Engineer: A phenylalanine on a helix of bacterial alkyl hydroperoxide reductase C, our target, sits among the binding loops of a nanobody.

Target: MSDVVRVGQAVPDFEMDVFNPKSHEFEKISLADLKKNKKWTVLVFYPADYTFVCPTELADVAVKHDELAKAGAEVISVSTDTKFVHLAWQREEKLLSGVKYLMGADPTGKVSRLFGVYDEATGLALRGTFIINP

Starting nanobody: QVQLVESGGGLVQAGASLRLSCAASGSFSYSDIEFMGWYRQAPGKQRELVAAIATEYDKINYADSVKGRFTISRDRAKNMVYLQMNSLKPEDTAVYYCNFAADISGKARESWGQGTQVTVSS

Predicted complex (target, then binder):
Amino acid sequence: MSDVVRVGQAVPDFEMDVFNPKSHEFEKISLADLKKNKKWTVLVFYPADYTFVCPTELADVAVKHDELAKAGAEVISVSTDTKFVHLAWQREEKLLSGVKYLMGADPTGKVSRLFGVYDEATGLALRGTFIINP
Amino acid sequence: QVQLVESGGGLVQAGASLRLSCAASGSFSYSDIEFMGWYRQAPGKQRELVAAIATEYDKINYADSVKGRFTISRDRAKNMVYLQMNSLKPEDTAVYYCNFAADISGKARESWGQGTQVTVSS
């Protein structure tokens, strides 16, 4: 059985460090906890922090975040950068100053591989958006 | 408490190389450090991350502007972090700062050096 999830398939639990821009703190989250709280999970994978392209895309997600949160969704961006790089980037990048969703860190690539978006040659995630029901 | 001192900066011509060093000293447990980074700040600009190592997996990050030209490394035995800067451009002119950080109960505890000037003339 492949470890990669498919559309309509139950998603195995995972956990991940996140940087929370609202609290300016690090947290650890799991899919199980999100499901226990009856949240839809929206994962937004992107290649890397500190690129000139990715902050525009993530700022667009921030604009939509309030609508998604009202619909019962937890929005989490994900790259293979560490949580410390997420903190630094969010702090220093003006386009991300309004971000309120969690910034997920997948430095081992484990979560990115689970969703079939890990590029083994570069060690970066591909772009992808996944919606997981409660 | 960790104390950081940068060295190796200077004035060089475009195309030259420099190697920056960051020495860590003071009362600390080195195993508590989770992140080692080099930042830079040019006059009138925001400080930016240049290169970083996450210590658990030696995961390395570079800013796009320095990929292929700069290399970050560390010497675990000597508590040293280095930045090898090749093919320097006038745009690399900045004060370079070393930063060590750890996650303490969800909060970042950071230590910063005082910085070393790098000036690249055309």

Analyst: Every structure and binding effect here is a computed estimate that would need confirming by experiment. Numbering runs sequentially along each chain, with no antibody scheme, and swaps are always in the binder. Each mutant is compared with the baseline, the best design so far.

Engineer: Binder Asn61 in CDR2 hydrogen-bonds to target Asp81 and touches Val85, while CDR3's Ala101 and Ala108 meet target Phe84 and Phe26. What do N61R, A101V and A108I do?

Analyst: Predicted binding is essentially unchanged, so the baseline stays. Arg61 forms a salt bridge with Asp81, and Ile108 reaches further, including to target Phe19 and Leu87. Larger side chains seem to fit, without net benefit.

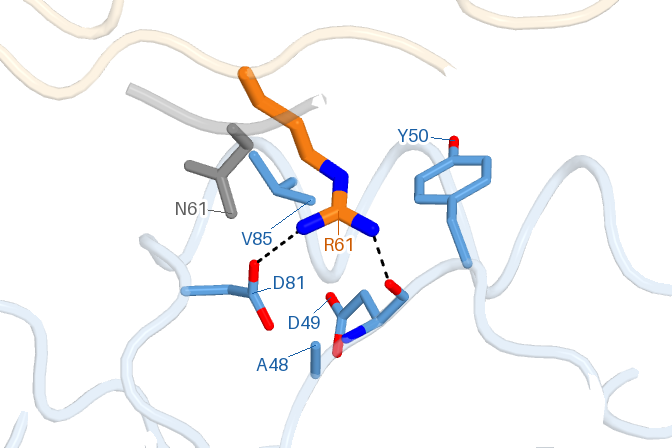
N61R near target Asp49, Tyr50, Asp81 and Val85, with the old side chain gray, the new one orange and target residues blue. Dashes in these pictures mark polar contacts in a single prediction; a bond that most other predictions lack is treated as absent in the text.

Engineer: And F35W, A102L and D103I? CDR1's Phe35 rests against target Phe84, which CDR3's Ala102 only grazes. Binder Asp103 touches target Phe26 and salt-bridges Lys83.

Analyst: Predicted affinity falls sharply, and the binder cannot be placed reliably. Isoleucine cannot pair with lysine's charge, and tryptophan may crowd Phe84, but neither effect is isolated.

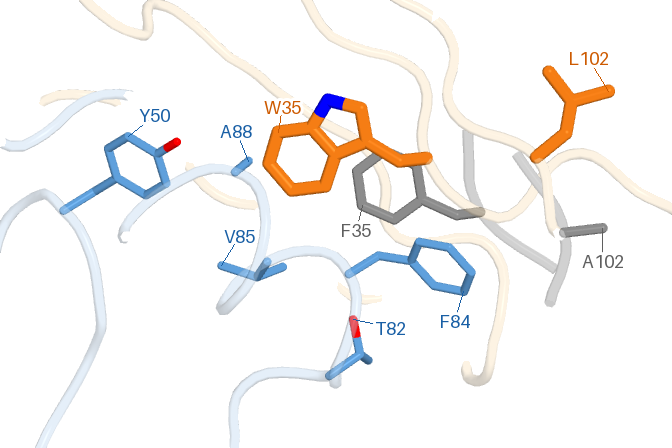
F35W and A102L near target Phe84 and Val85.

Engineer: What about D103Q, G106R and E110A in CDR3? Asp103 and Glu110 pair with target Lys83 and Arg91, and Gly106 shares a backbone hydrogen bond with target Phe26.

Analyst: The calculation strongly disfavors them and gives no dependable complex. Removing both acids while adding arginine plausibly spoils the charge match with this helix.

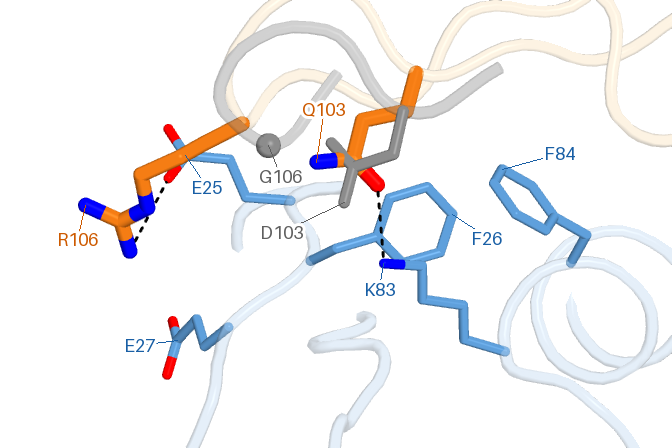
D103Q and G106R near target Phe26 and Lys83.

Engineer: CDR1's Glu34 and Phe35 both lie against target Phe84. How do E34R and F35I fare?

Analyst: They rank far worse, with the binding geometry unresolved. Losing an aromatic partner for Phe84 could be responsible, as could the charge reversal.

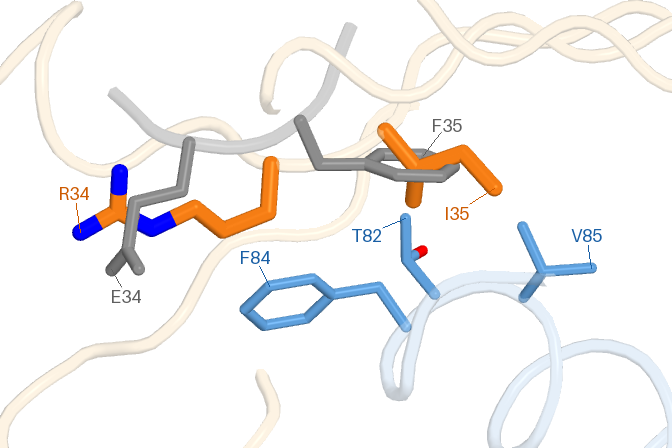
F35I and E34R near target Thr82, Phe84 and Val85.

Engineer: CDR1's Ser31 has no lasting target contact, and CDR2's Ala54 touches target Thr82. What follows from S31D and A54D?

Analyst: Predicted binding is improved, and both swaps enter the baseline. Asp54 adds a hydrogen bond to Thr82, which alanine's methyl group cannot offer. Asp31 still has no steady partner, so that bond is a plausible explanation, though the swaps are not separated.

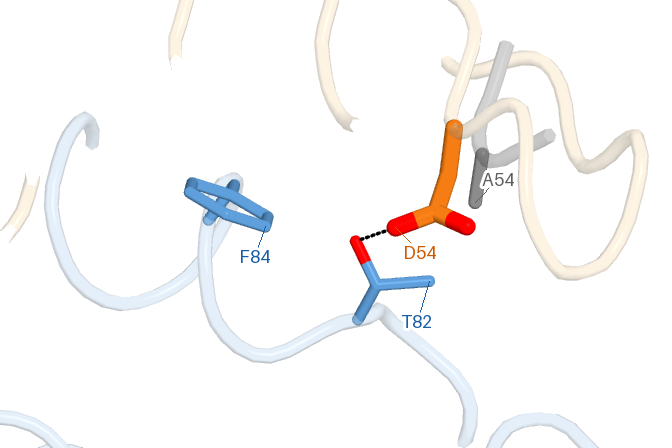
A54D near target Thr82 and Phe84.

Engineer: In this baseline, CDR2's Lys59 hydrogen-bonds to the target's Thr80 backbone and touches Thr82 and Pro107. What if K59H joins E34L and A102Y, both beside target Phe84?

Analyst: That is predicted to be very damaging. Leu34 keeps the Phe84 contact and Tyr102 remains marginal, but His59 loses the hydrogen bond and only skims the surface. Histidine may lack lysine's reach.

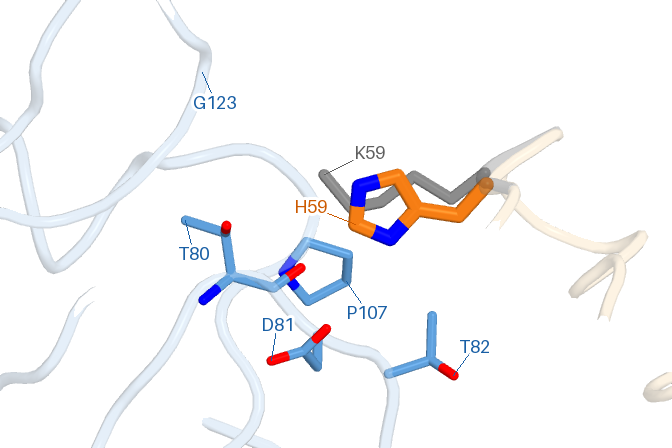
K59H near target Thr80, Thr82 and Pro107.

Engineer: Consider G106F and E110Y, at the backbone link to target Phe26 and the salt bridge to target Arg91.

Analyst: Predicted affinity falls. Phe106 keeps the backbone bond and Tyr110 meets target His24 and Leu87, but the salt bridge goes and the binder shifts. Framework Tyr39 also loses its hydrogen bond to Arg91. The new packing apparently fails to repay those losses.

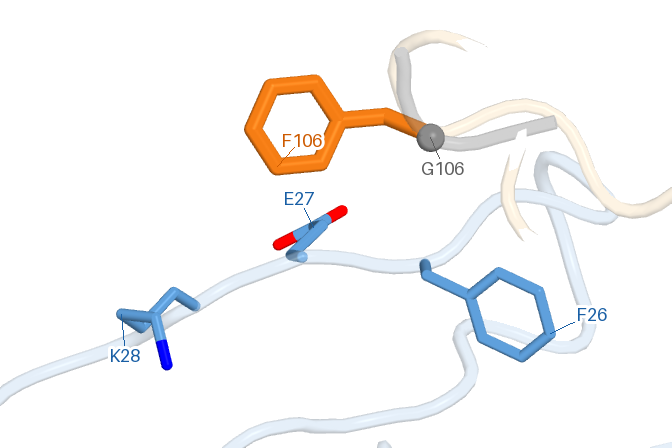
G106F near target Phe26, Glu27 and Lys28.

Engineer: How about A101S, D103S and A108G, where CDR3 meets target Phe84, Lys83 and Phe26?

Analyst: This mutant ranks far worse. The binder shifts, and although both serines touch Phe84, the Lys83 salt bridge disappears and Gly108 hardly reaches Phe26. Lost charge pairing and thinner packing probably both contribute.

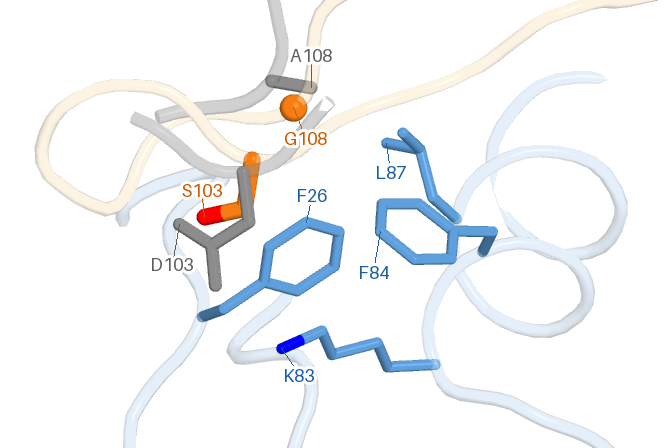
D103S and A108G near target Phe26, Lys83 and Leu87.

Engineer: CDR2's Tyr57 lies on target Pro107 and Thr108, and binder Phe35 on target Phe84. What do F35L and Y57W give?

Analyst: Predicted binding is greatly reduced. Both new residues keep those partners, with Leu35 adding target Val85 and Trp57 adding target Thr82. Elsewhere some contacts form and others break, including binder Ala101's with Phe84. The contacts do not clearly explain so large a drop.

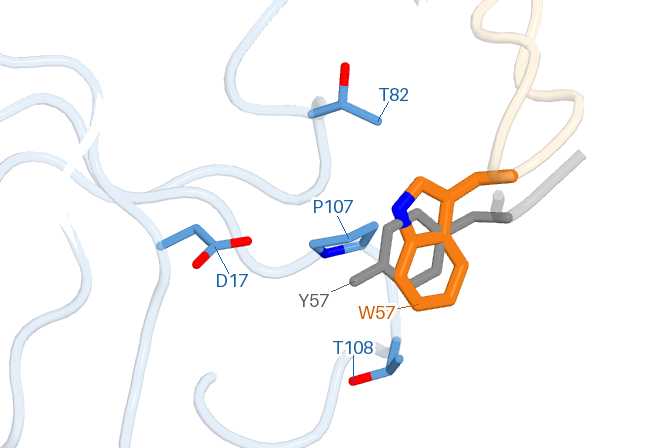
Y57W near target Thr82, Pro107 and Thr108.

Engineer: Suppose E34A and F35I change the residues against target Phe84, while Y57R replaces the ring on target Pro107.

Analyst: The combination is heavily disfavored, and no trustworthy arrangement emerges from the calculation. Every mutant replacing Phe35 so far does badly, hinting that its ring matters, though other swaps always accompany it.

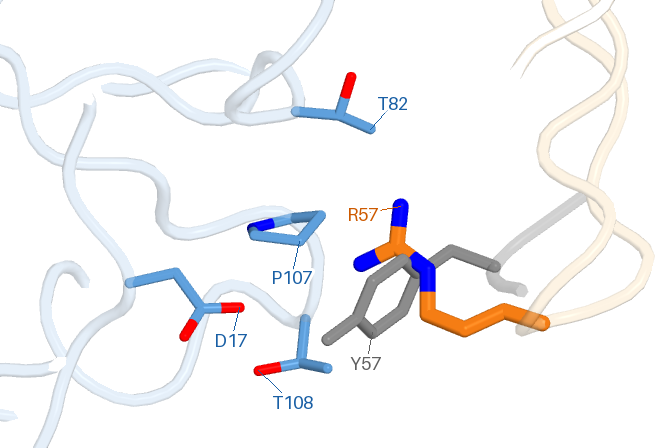
Y57R near target Asp17, Pro107 and Thr108.

Engineer: And Y57R with G106V, changing the contact with target Pro107 and the glycine bonded to target Phe26?

Analyst: Predicted affinity falls steeply, leaving the binder's position uncertain. Arginine may replace the ring poorly, or branched valine may strain a backbone shape that glycine adopts easily.

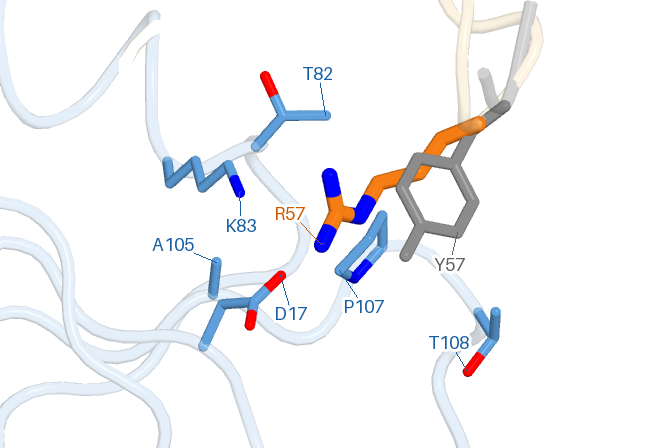
Y57R laid onto the earlier design's pose, near target Asp17, Pro107 and Thr108.

Engineer: Binder Lys59 bonds to target Thr80, and binder Asp103 pairs with target Lys83. What happens with K59L and D103W?

Analyst: They are predicted to be severely damaging, and no reliable contacts can be read. Neither replacement can reproduce the old polar interaction, which is a likely cost.

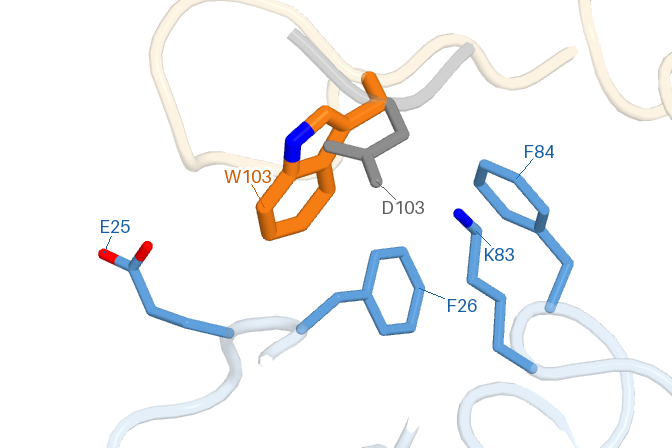
D103W near target Phe26, Lys83 and Phe84.

Engineer: What about F35Y and Y57L, at the rings facing target Phe84 and the Pro107 and Thr108 patch?

Analyst: That pair ranks far worse. Tyr35 touches Phe84 and target Val85, Leu57 loses Thr108, and binder Tyr39 loses its bond to target Arg91. The added hydroxyl may sit badly among nonpolar neighbors, or leucine may cover too little.

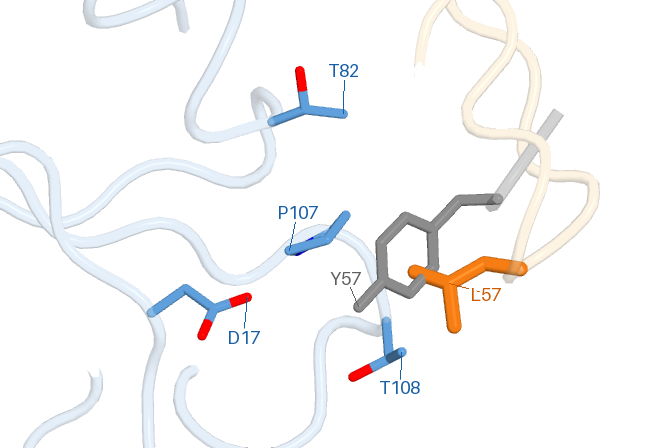
Y57L near target Pro107 and Thr108.

Engineer: Now take Y57L, on that same patch, with D54T and A102L. Asp54 hydrogen-bonds to target Thr82, and Ala102 brushes target Phe84.

Analyst: These are predicted to be tolerated, ranking about level, so the baseline stands. Thr54 preserves the hydrogen bond, Leu57 touches both Pro107 and Thr108, and Leu102 stays peripheral. Position 57 can therefore do without a ring here, which moves suspicion toward F35Y in the previous mutant.

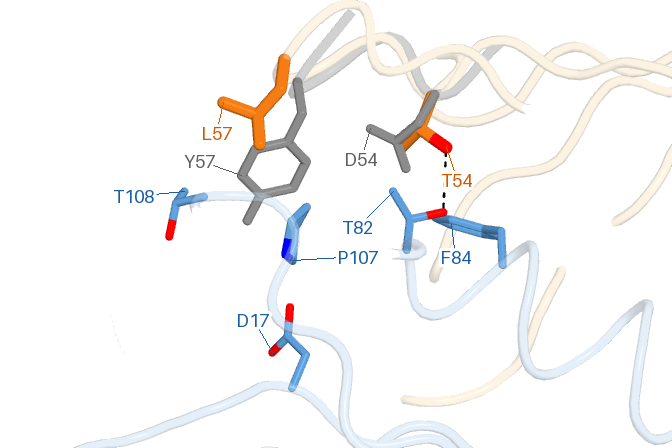
Y57L and D54T near target Thr82, Pro107 and Thr108.

Engineer: Binder Asn61 bonds to target Asp81, and binder Glu110 pairs with target Arg91. How do N61R and E110N compare?

Analyst: Predicted binding is reduced. Arg61 salt-bridges Asp81, but Asn110 trades Arg91 for target Leu87 and the binder shifts, much as in the E110Y mutant. Since N61R is tolerated in other company, losing Glu110 seems the likelier cause.

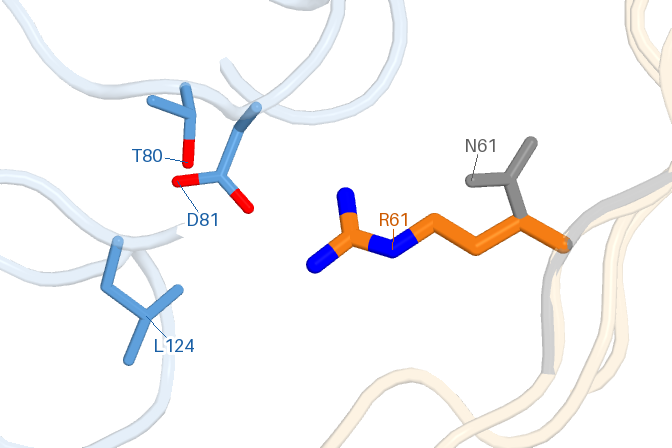
N61R near target Thr80, Asp81 and Leu124, with the old binder laid onto the new pose.

Engineer: What of E34D, A102V and I104V? Glu34 contacts target Phe84, Ala102 scarcely does, and CDR3's Ile104 has no steady target partner.

Analyst: Predicted affinity rises, and all three join the baseline. Their own contacts look the same, but binder Asp103 now reaches Phe84, and framework Gln46 hydrogen-bonds to target Glu93 and the Lys94 backbone. The binder may settle more snugly, though no single swap can take the credit.

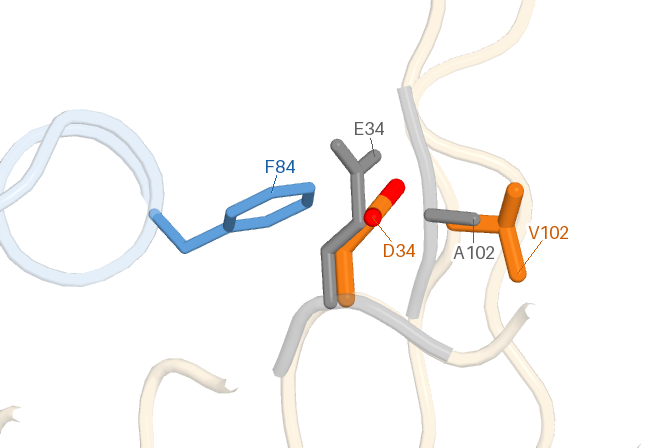
E34D and A102V near target Phe84.

Engineer: And D54L, D103N and K107R? Asp54 bonds to target Thr82, while Asp103 and CDR3's Lys107 form salt bridges with target Lys83 and Glu25.

Analyst: They are strongly disfavored by the calculation, which settles on no credible placement. Arginine retains its predecessor's charge, so leucine's inability to form the side-chain bond and asparagine's neutrality are the more natural suspects.

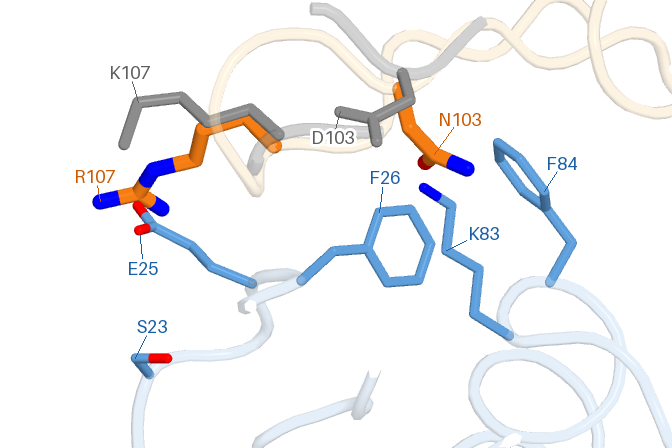
D103N and K107R laid onto the earlier design's pose, near target Glu25, Phe26 and Lys83.

Engineer: Which design comes out best overall?

Analyst: The one carrying S31D, E34D, A54D, A102V and I104V. Its predicted binding is far better than the start's, and its interface is modelled with confidence.

Final nanobody: QVQLVESGGGLVQAGASLRLSCAASGSFSYDDIDFMGWYRQAPGKQRELVAAIDTEYDKINYADSVKGRFTISRDRAKNMVYLQMNSLKPEDTAVYYCNFAVDVSGKARESWGQGTQVTVSS

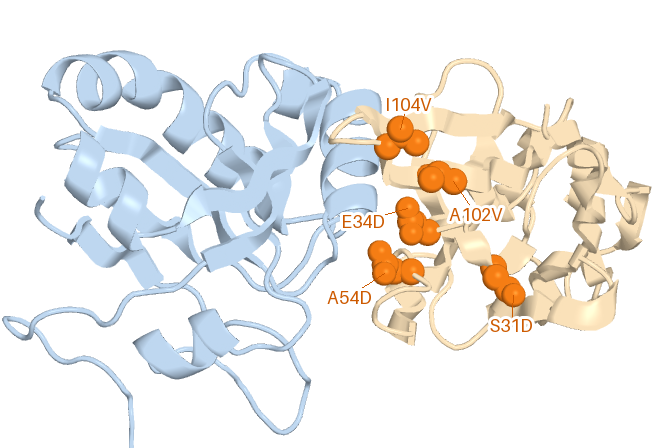
The whole final complex, with the target pale blue, the binder pale orange and side chains that differ from the start as orange spheres.

Engineer: So what does this target want from a binder?

Analyst: The predictions favor surrounding target Phe84 with binder Phe35, a short acid at 34 and a small nonpolar residue at 101. In CDR2 they favor hydrogen bonding: aspartate or threonine at 54 for target Thr82, a long lysine at 59 for the target backbone, and Asn61 for target Asp81. Tyrosine at 57 covers target Pro107 and Thr108, and leucine can serve in some combinations.

In CDR3 they favor matched charges, with Asp103, Lys107 and Glu110 facing target Lys83, Glu25 and Arg91, while binder Gly106 and Ala108 lie along target Phe26. The framework contributes too: Tyr39, Gln46 and Arg47 engage the target from Ala88 to Lys94, and Leu49 and Asp64 meet its Tyr50 to Phe52 loop, though no swap probes these.

Every mutant that replaces binder Phe35, Lys59, Asp103, Gly106 or Glu110 is disfavored, always alongside other swaps, so individual blame remains an inference. The predictions favor keeping those residues, and they discourage trading a salt bridge or hydrogen bond for extra bulk.